Q: The target is a Streptomyces protease inhibitor I42 family protein, or possibly one domain of it.

Target sequence: MTREGPTSEVTAFGGSVVIQLPESPTTGYRWELEGENDRVHIASSTFEEIRHAERLAGGGGMRIVRLDVIGAEPLRLGFALRRQWDTEPIERRVVVVTFAD

Starting nanobody, numbered sequentially: DVQLVESGGGLVQAGGSLRLSCAASGFTFSDYSMYWGRQAPGKGREWVSGILAYSGTTAYASSVKGRFTISRDNAKNTLYLQMNNLKPEDTALYYCVKSGFSPASRSSDPSSYSYWGQGTQVTVSS

Structure prediction before any mutation:
Amino acid sequence: MTREGPTSEVTAFGGSVVIQLPESPTTGYRWELEGENDRVHIASSTFEEIRHAERLAGGGGMRIVRLDVIGAEPLRLGFALRRQWDTEPIERRVVVVTFAD
Amino acid sequence: DVQLVESGGGLVQAGGSLRLSCAASGFTFSDYSMYWGRQAPGKGREWVSGILAYSGTTAYASSVKGRFTISRDNAKNTLYLQMNNLKPEDTALYYCVKSGFSPASRSSDPSSYSYWGQGTQVTVSS
């Protein structure tokens, strides 16, 4: 059963955009962009751990997705949270990319 | 380190053509998506056209689609914009823009998300 997560907005700067999605590295679930989109180039997807004294071992962090986008109209990007071999995600989110100006 | 040098601007009458070039250095040109932006007097910067790294997919602002053509020559580290059927509203300073990201990118600093050249002036008279 797939949860519909929040919709968020980010602003592209010069065609570049950084999208940050919360992720736990120990669960095997990863955020990935759904579908092909010819307006988007995925430059990298990396994980950054958030470490605080009050967090449990193997705590959470952020999936950092770095995109190049083309076009001037707002762009709706769907992301899915799933394990590599699952066919169905456990959550989906929409990120709306707008362009600075 | 990174340099983007635009050229090919000038004064042209409406209906004319110009070809802009952007000579790039200081980075592996073929790894980066590239864009053209412009700024008309008294207005903010406007995205004009882009070409994605690797796939080479292109896109255009609606105001220039059908008249402008973006292209790149990775062997010469050069980005181009062919501008045909120019109109007075195309008058602007045109900028070459490098994406901040490549497959090898490690930066998360916002100031490295894109890099803009100095620009080349295009003036279209009626």
């Amino acid at each position: 059963m797939t949860r519909e997560g929040p919709t968020s907005e980010v602003t592209a700067f010069g065609g570049s955009v950084v999208i940050q999605l919360p992720e736990s590295p120990t669960t095997g679930y990863r955020w990935e962009l759904e579908g092909e989109n010819d307006r988007v180039h995925i430059a990298s997807s990396t994980f950054e751990e958030i470490r605080h004294a009050e967090r449990l071992a193997g705590g959470g962090g952020m999936r950092i997705v770095r995109l190049d986008v083309i076009g001037a109209e707002p762009l709706r990007l769907g992301f899915a949270l799933r394990r590599q071999w699952d066919t169905e995600p456990i959550e989906r989110r929409v990120v709306v990319v707008t362009f600075a100006d | 380190d990174v340099q983007l040098v635009e050229s090919g601007g000038g004064l042209v009458q409406a209906g004319g053509s110009l070809r802009l070039s952007c000579a790039a250095s200081g980075f592996t040109f073929s790894d980066y998506s590239m864009y053209w932006g412009r700024q008309a007097p008294g207005k903010g910067r406007e995205w004009v056209s882009g070409i994605l790294a690797y796939s080479g997919t292109t896109a255009y602002a609606s105001s220039v689609k059908g008249r402008f053509t973006i292209s790149r020559d990775n062997a010469k580290n050069t980005l181009y914009l062919q501008m045909n059927n120019l109109k007075p509203e195309d008058t602007a300073l045109y900028y070459c823009v490098k994406s901040g990201f490549s497959p090898a990118s490690r930066s998360s600093d916002p100031s490295s998300y894109s890099y803009w050249g100095q620009g080349t002036q295009v003036t279209v008279s009626s």

A: All structures and binding changes here are computed predictions, unconfirmed by measurement.

Q: The first candidate has phenylalanine in place of the nanobody's Tyr113, which packs against target Val18 and hydrogen-bonds through its backbone to Ser16. What happens?

A: Computed binding is essentially unchanged, and the starting design remains the current lead. Phe113 makes no lasting contact, suggesting those interactions matter little.

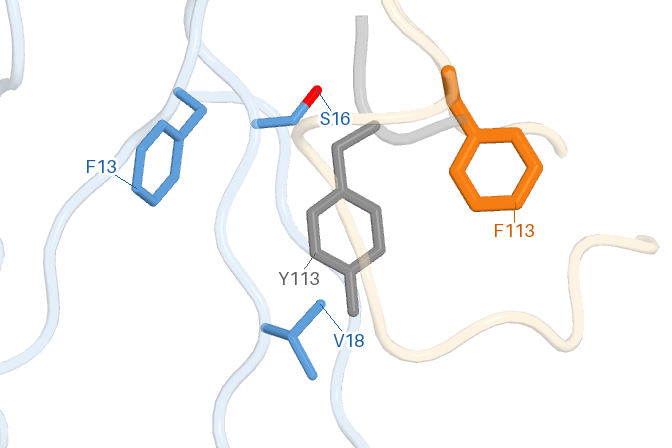
Phenylalanine in place of Tyr113 near Phe13, Ser16 and Val18, with the old side chain gray, the new orange and target residues blue. The close-ups each come from a single predicted structure, whose polar contacts are dashed; only those that persist from model to model count as bonds in the text.

Q: What about isoleucine in place of CDR1's Ser33, which touches and hydrogen-bonds to target Asp68?

A: Computed binding goes down sharply, with no reliable pose. The carboxylate probably needs a polar partner, which isoleucine cannot supply.

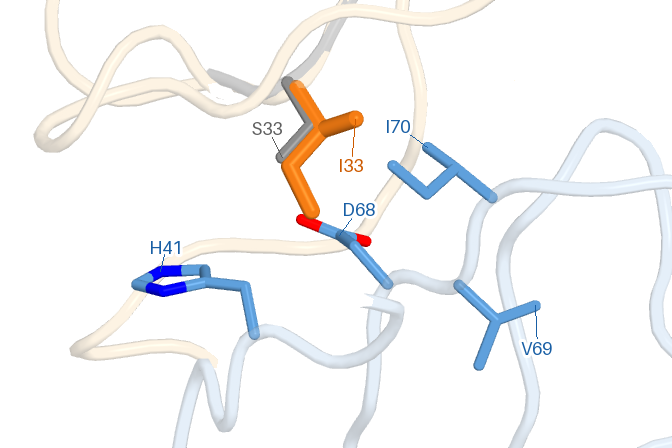
Isoleucine in place of Ser33, overlaid on the earlier pose near Asp68.

Q: And glutamine in place of CDR2's Ala59, which rests against target Ile70?

A: It is far inferior by the score and finds no convincing pose. A long polar side chain likely fits this hydrophobic contact poorly.

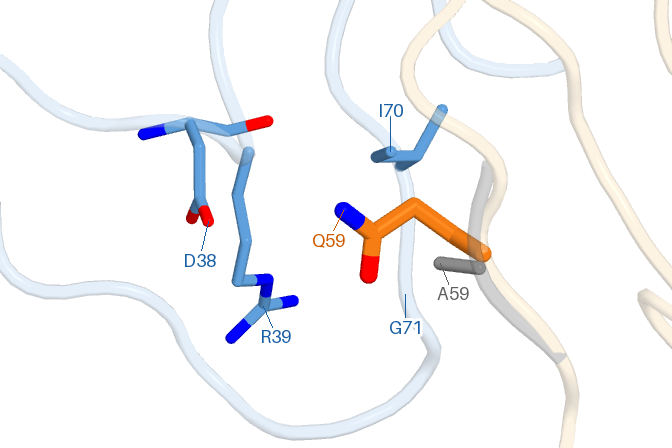
Glutamine in place of Ala59, overlaid on the earlier pose near Ile70.

Q: How about glycine in place of CDR3's Ser102, which grazes target Ala43?

A: Computed binding goes up greatly, making this the current lead. Gly102 only brushes Ala43 and Ser44, but the nanobody's Tyr113 gains packing on target Phe13 and Ser16. Glycine's backbone freedom may let the loop settle better.

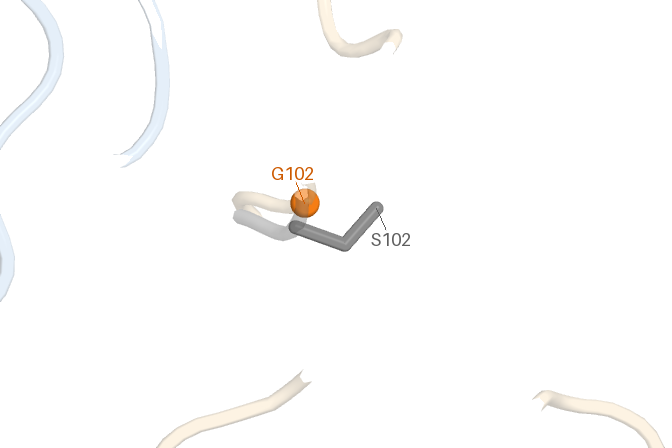
Glycine in place of Ser102, with no target residue close enough to draw.

Q: Next comes threonine in place of Ser33, still bonded to target Asp68, with serine in place of CDR2's Thr57, which touches target Asp38 and Ile70.

A: The pair is superior by the score and becomes the current lead. Thr33 keeps a hydroxyl and the Asp68 bond, while Ser57 retains only Asp38. These contacts do not explain the gain.

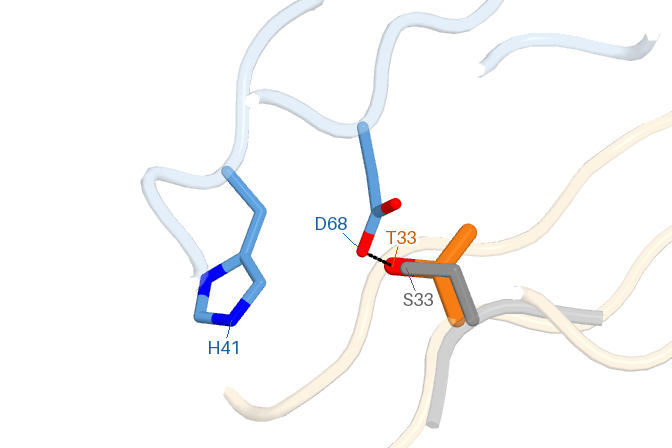
Threonine in place of Ser33, near His41 and Asp68.

Q: Take histidine in place of Tyr35, which hydrogen-bonds to the target's Gly15 and Val69 backbone. CDR3 also gets alanine in place of Gly100, now without steady contact, aspartate in place of Ser105 and arginine in place of Ser107. Both serines bond through their backbones to target Arg66, and Ser105 also to Ser44.

A: Computed binding goes up, and all four enter the current lead. His35 loses the tyrosine's bonds, Ala100 makes a backbone bond to target Ser16, and positions 105 and 107 keep theirs. The nanobody's Pro110 gains packing on target Phe13 and Ser16 as Tyr113 loses Ser16. CDR3 may sit better, but no single replacement can be credited.

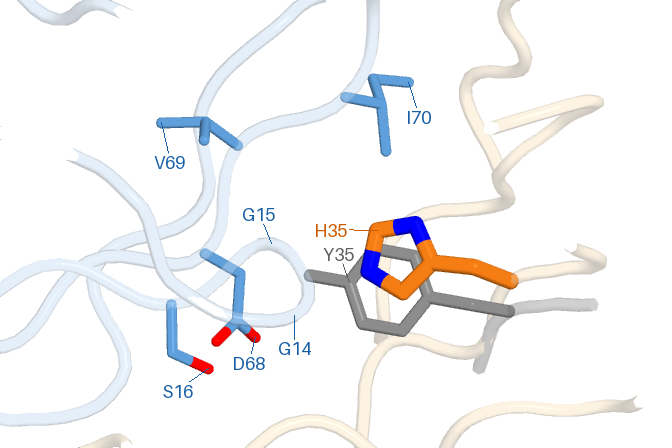
Histidine in place of Tyr35, near Gly15 and Val69.

Q: What of alanine in place of CDR2's Gly50, which skims target Ile70, plus glutamine in place of Asp105, backbone-bonded to target Ser44 and Arg66?

A: Computed binding goes down steeply, leaving no dependable pose. Crowding at 50 or an altered loop at 105 could be responsible.

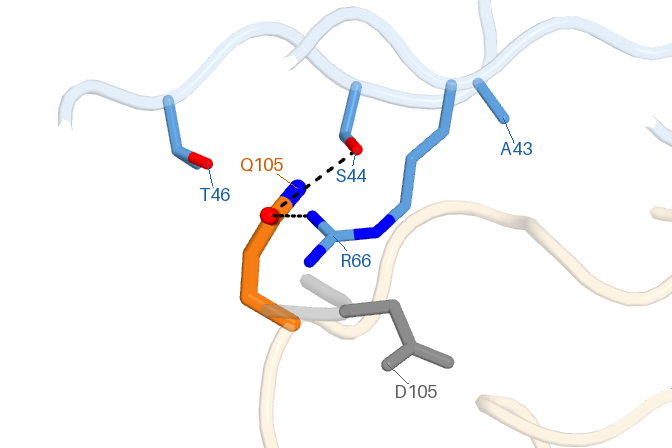
Glutamine in place of Asp105, near Ser44 and Arg66.

Q: And histidine in place of CDR3's Ser99, which lightly touches target Gly14, Ser16 and Asp68?

A: This candidate is much inferior by the score, with no credible pose. Despite its faint contacts, serine may fit a niche that a ring cannot.

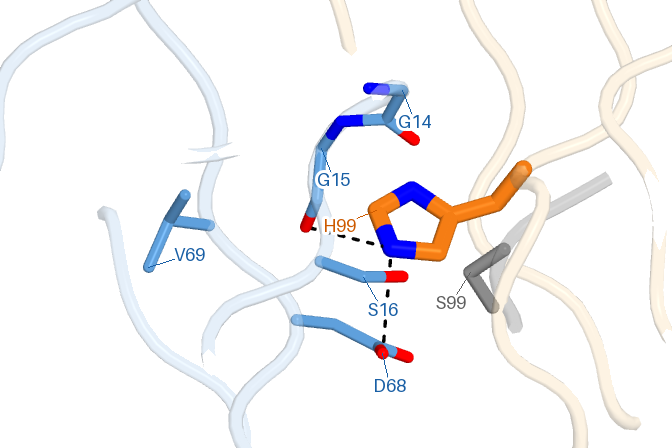
Histidine in place of Ser99, near Gly14, Ser16 and Asp68.

Q: Consider methionine in place of that same Ser99, isoleucine in place of Phe101, methionine in place of Pro103 and tyrosine in place of Arg107. On the target, Phe101 packs against Ser16, Val18 and Arg66, Pro103 grazes Ala43 and Ser44, and Arg107's backbone bonds to Arg66.

A: Computed binding goes down heavily, and no trustworthy pose emerges. Losing the aromatic ring or reshaping CDR3 could each contribute.

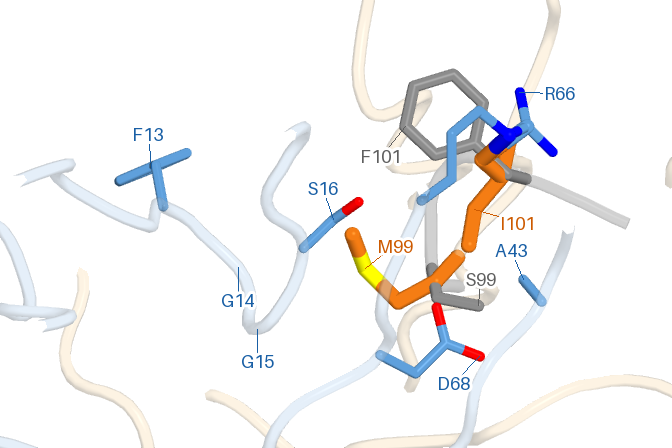
Isoleucine in place of Phe101 and methionine in place of Ser99, near Ser16, Arg66 and Asp68.

Q: Suppose we restore tyrosine in place of His35, threonine in place of Ser57, and serine in place of both Asp105 and Arg107. His35 skims target Gly15 and Val69, Ser57 touches Asp38, and the other two bond to Arg66.

A: The result is inferior by the score. Tyr35 regains its bonds and Thr57 its contact with target Ile70, yet the nanobody's Arg106 loses target Thr46. Evidently, recovering contacts need not improve a design.

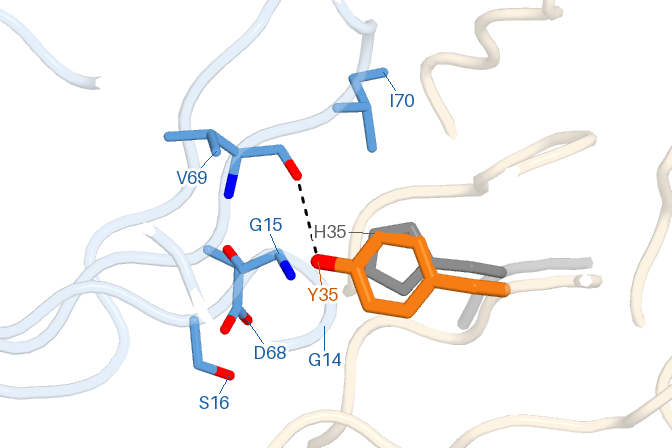
Tyrosine in place of His35, near Gly15 and Val69.

Q: How does glycine in place of CDR3's Arg106 fare? The arginine packs on target Thr46 and bonds through its backbone to Arg66.

A: Computed binding goes down. Gly106 merely brushes Arg66, and neighbouring Asp105 loses both backbone bonds, so the arginine probably steadies this stretch.

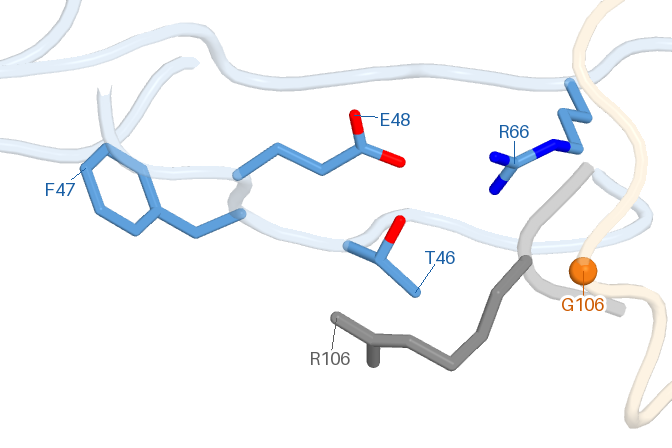
Glycine in place of Arg106, near Thr46 and Arg66.

Q: Now take valine in place of CDR2's Leu52, which packs on target Arg39, Val40, His41 and Ile70. It comes with glycine in place of Ser99, phenylalanine in place of Pro103 and arginine in place of Ser114, all at sites of light contact.

A: By the score it is greatly inferior, without a reliable pose. Valine may be too short to span leucine's patch, though any of the four could be responsible.

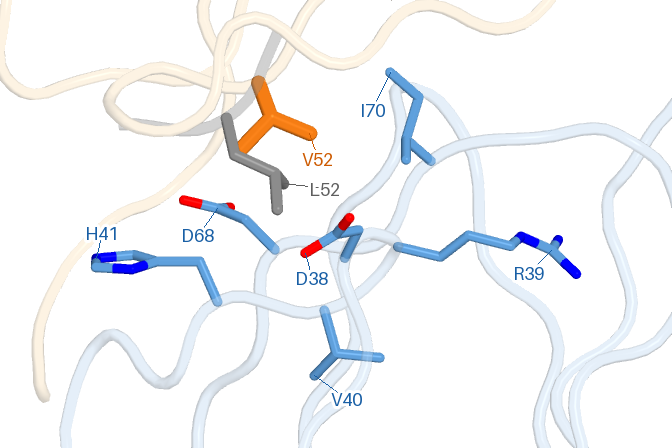
Valine in place of Leu52, near Val40, His41 and Ile70.

Q: What about serine in place of CDR3's Pro110, which lies against target Phe13, Ser16 and Val18?

A: Computed binding holds about level, and the current lead stays. Ser110 keeps only Val18, so the other contacts appear dispensable.

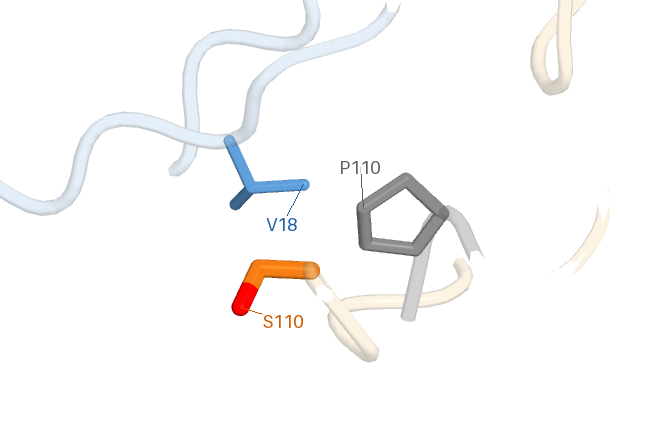
Serine in place of Pro110 near Val18, with the old binder overlaid on the new pose.

Q: Another candidate has arginine in place of CDR2's Tyr54, which touches target His41. It adds leucine in place of Phe101, lysine in place of Arg107 and glycine in place of Pro110, whose partners include target Val18 and Arg66.

A: Computed binding goes down markedly. Arg54 keeps His41 and Leu101 repacks without Val18, while Lys107 and Gly110 lose steady contact. Asp105's backbone bonds also vanish, suggesting a loosened CDR3.

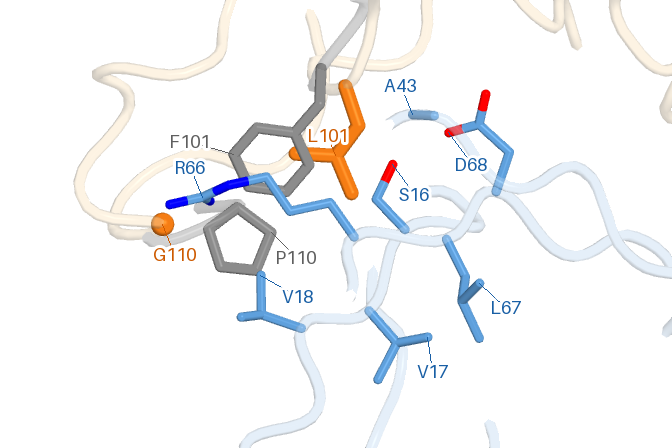
Leucine in place of Phe101 and glycine in place of Pro110, near Ser16, Val18 and Arg66.

Q: And serine in place of Gly50, beside target Ile70, with glutamate in place of Asp105, bonded to target Ser44 and Arg66?

A: That is far inferior by the score. The pose shifts, neither new residue holds a contact, and framework Trp47 loses target Ile70. Keeping the negative charge is not enough here; added bulk at either site may be the problem.

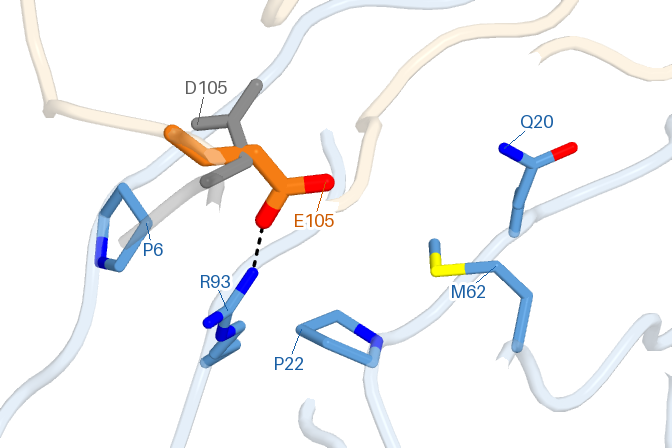
Glutamate in place of Asp105 near Gln20 and Met62, with the old binder overlaid on the new pose.

Q: What of histidine in place of Ser99, beside target Ser16 and Asp68, together with aspartate in place of Ser108, which grazes target Val18?

A: Computed binding goes down drastically, with no convincing pose. Histidine alone does likewise, so this says little about aspartate.

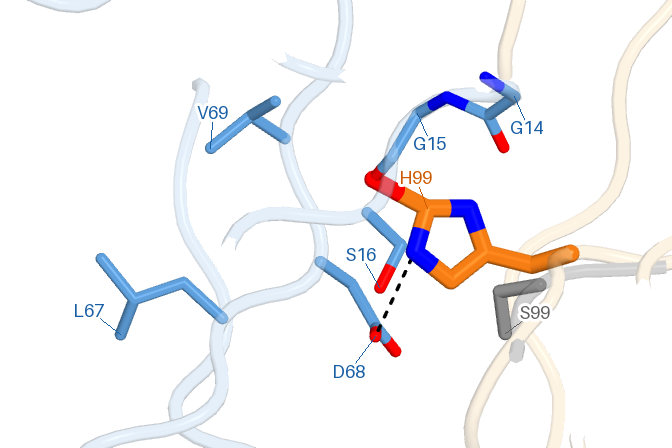
Histidine in place of Ser99, near Gly14, Ser16 and Asp68.

Q: Which design is best overall?

A: The current lead, carrying Thr33, His35, Ser57, Ala100, Gly102, Asp105 and Arg107, is far superior to the start by the score, with a confidently predicted interface.

Final sequence: DVQLVESGGGLVQAGGSLRLSCAASGFTFSDYTMHWGRQAPGKGREWVSGILAYSGSTAYASSVKGRFTISRDNAKNTLYLQMNNLKPEDTALYYCVKSAFGPADRRSDPSSYSYWGQGTQVTVSS

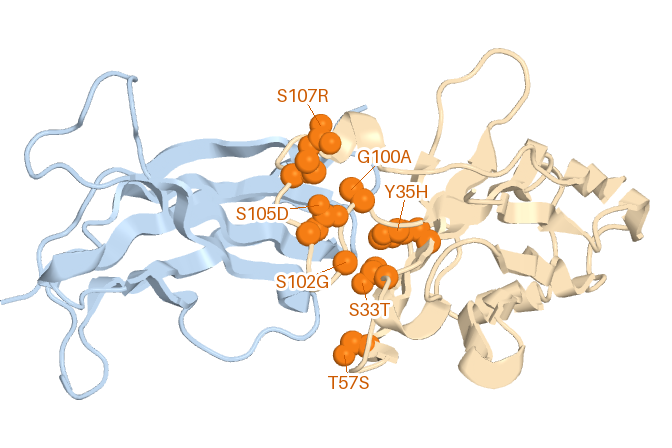
The whole complex, with the target pale blue, the nanobody pale orange and side chains that differ from the start as orange spheres.

Q: What does this target want from a binder?

A: The predictions favor a small hydroxyl side chain at 33 for target Asp68, and hydrophobic packing around target Ile70 from Trp47, Leu52 and a small Ala59. In CDR3, they favor glycine at 102, arginine at 106 against target Thr46, and backbone bonds from 105–107 to target Arg66. Aromatic Phe101 against target Val18 seems worth keeping, though it is never changed alone. Positions 110 and 113 tolerate the replacements tried singly.

They disfavor isoleucine at 33, glutamine at 59, replacing Ser99 and enlarging positions 50 and 105 together.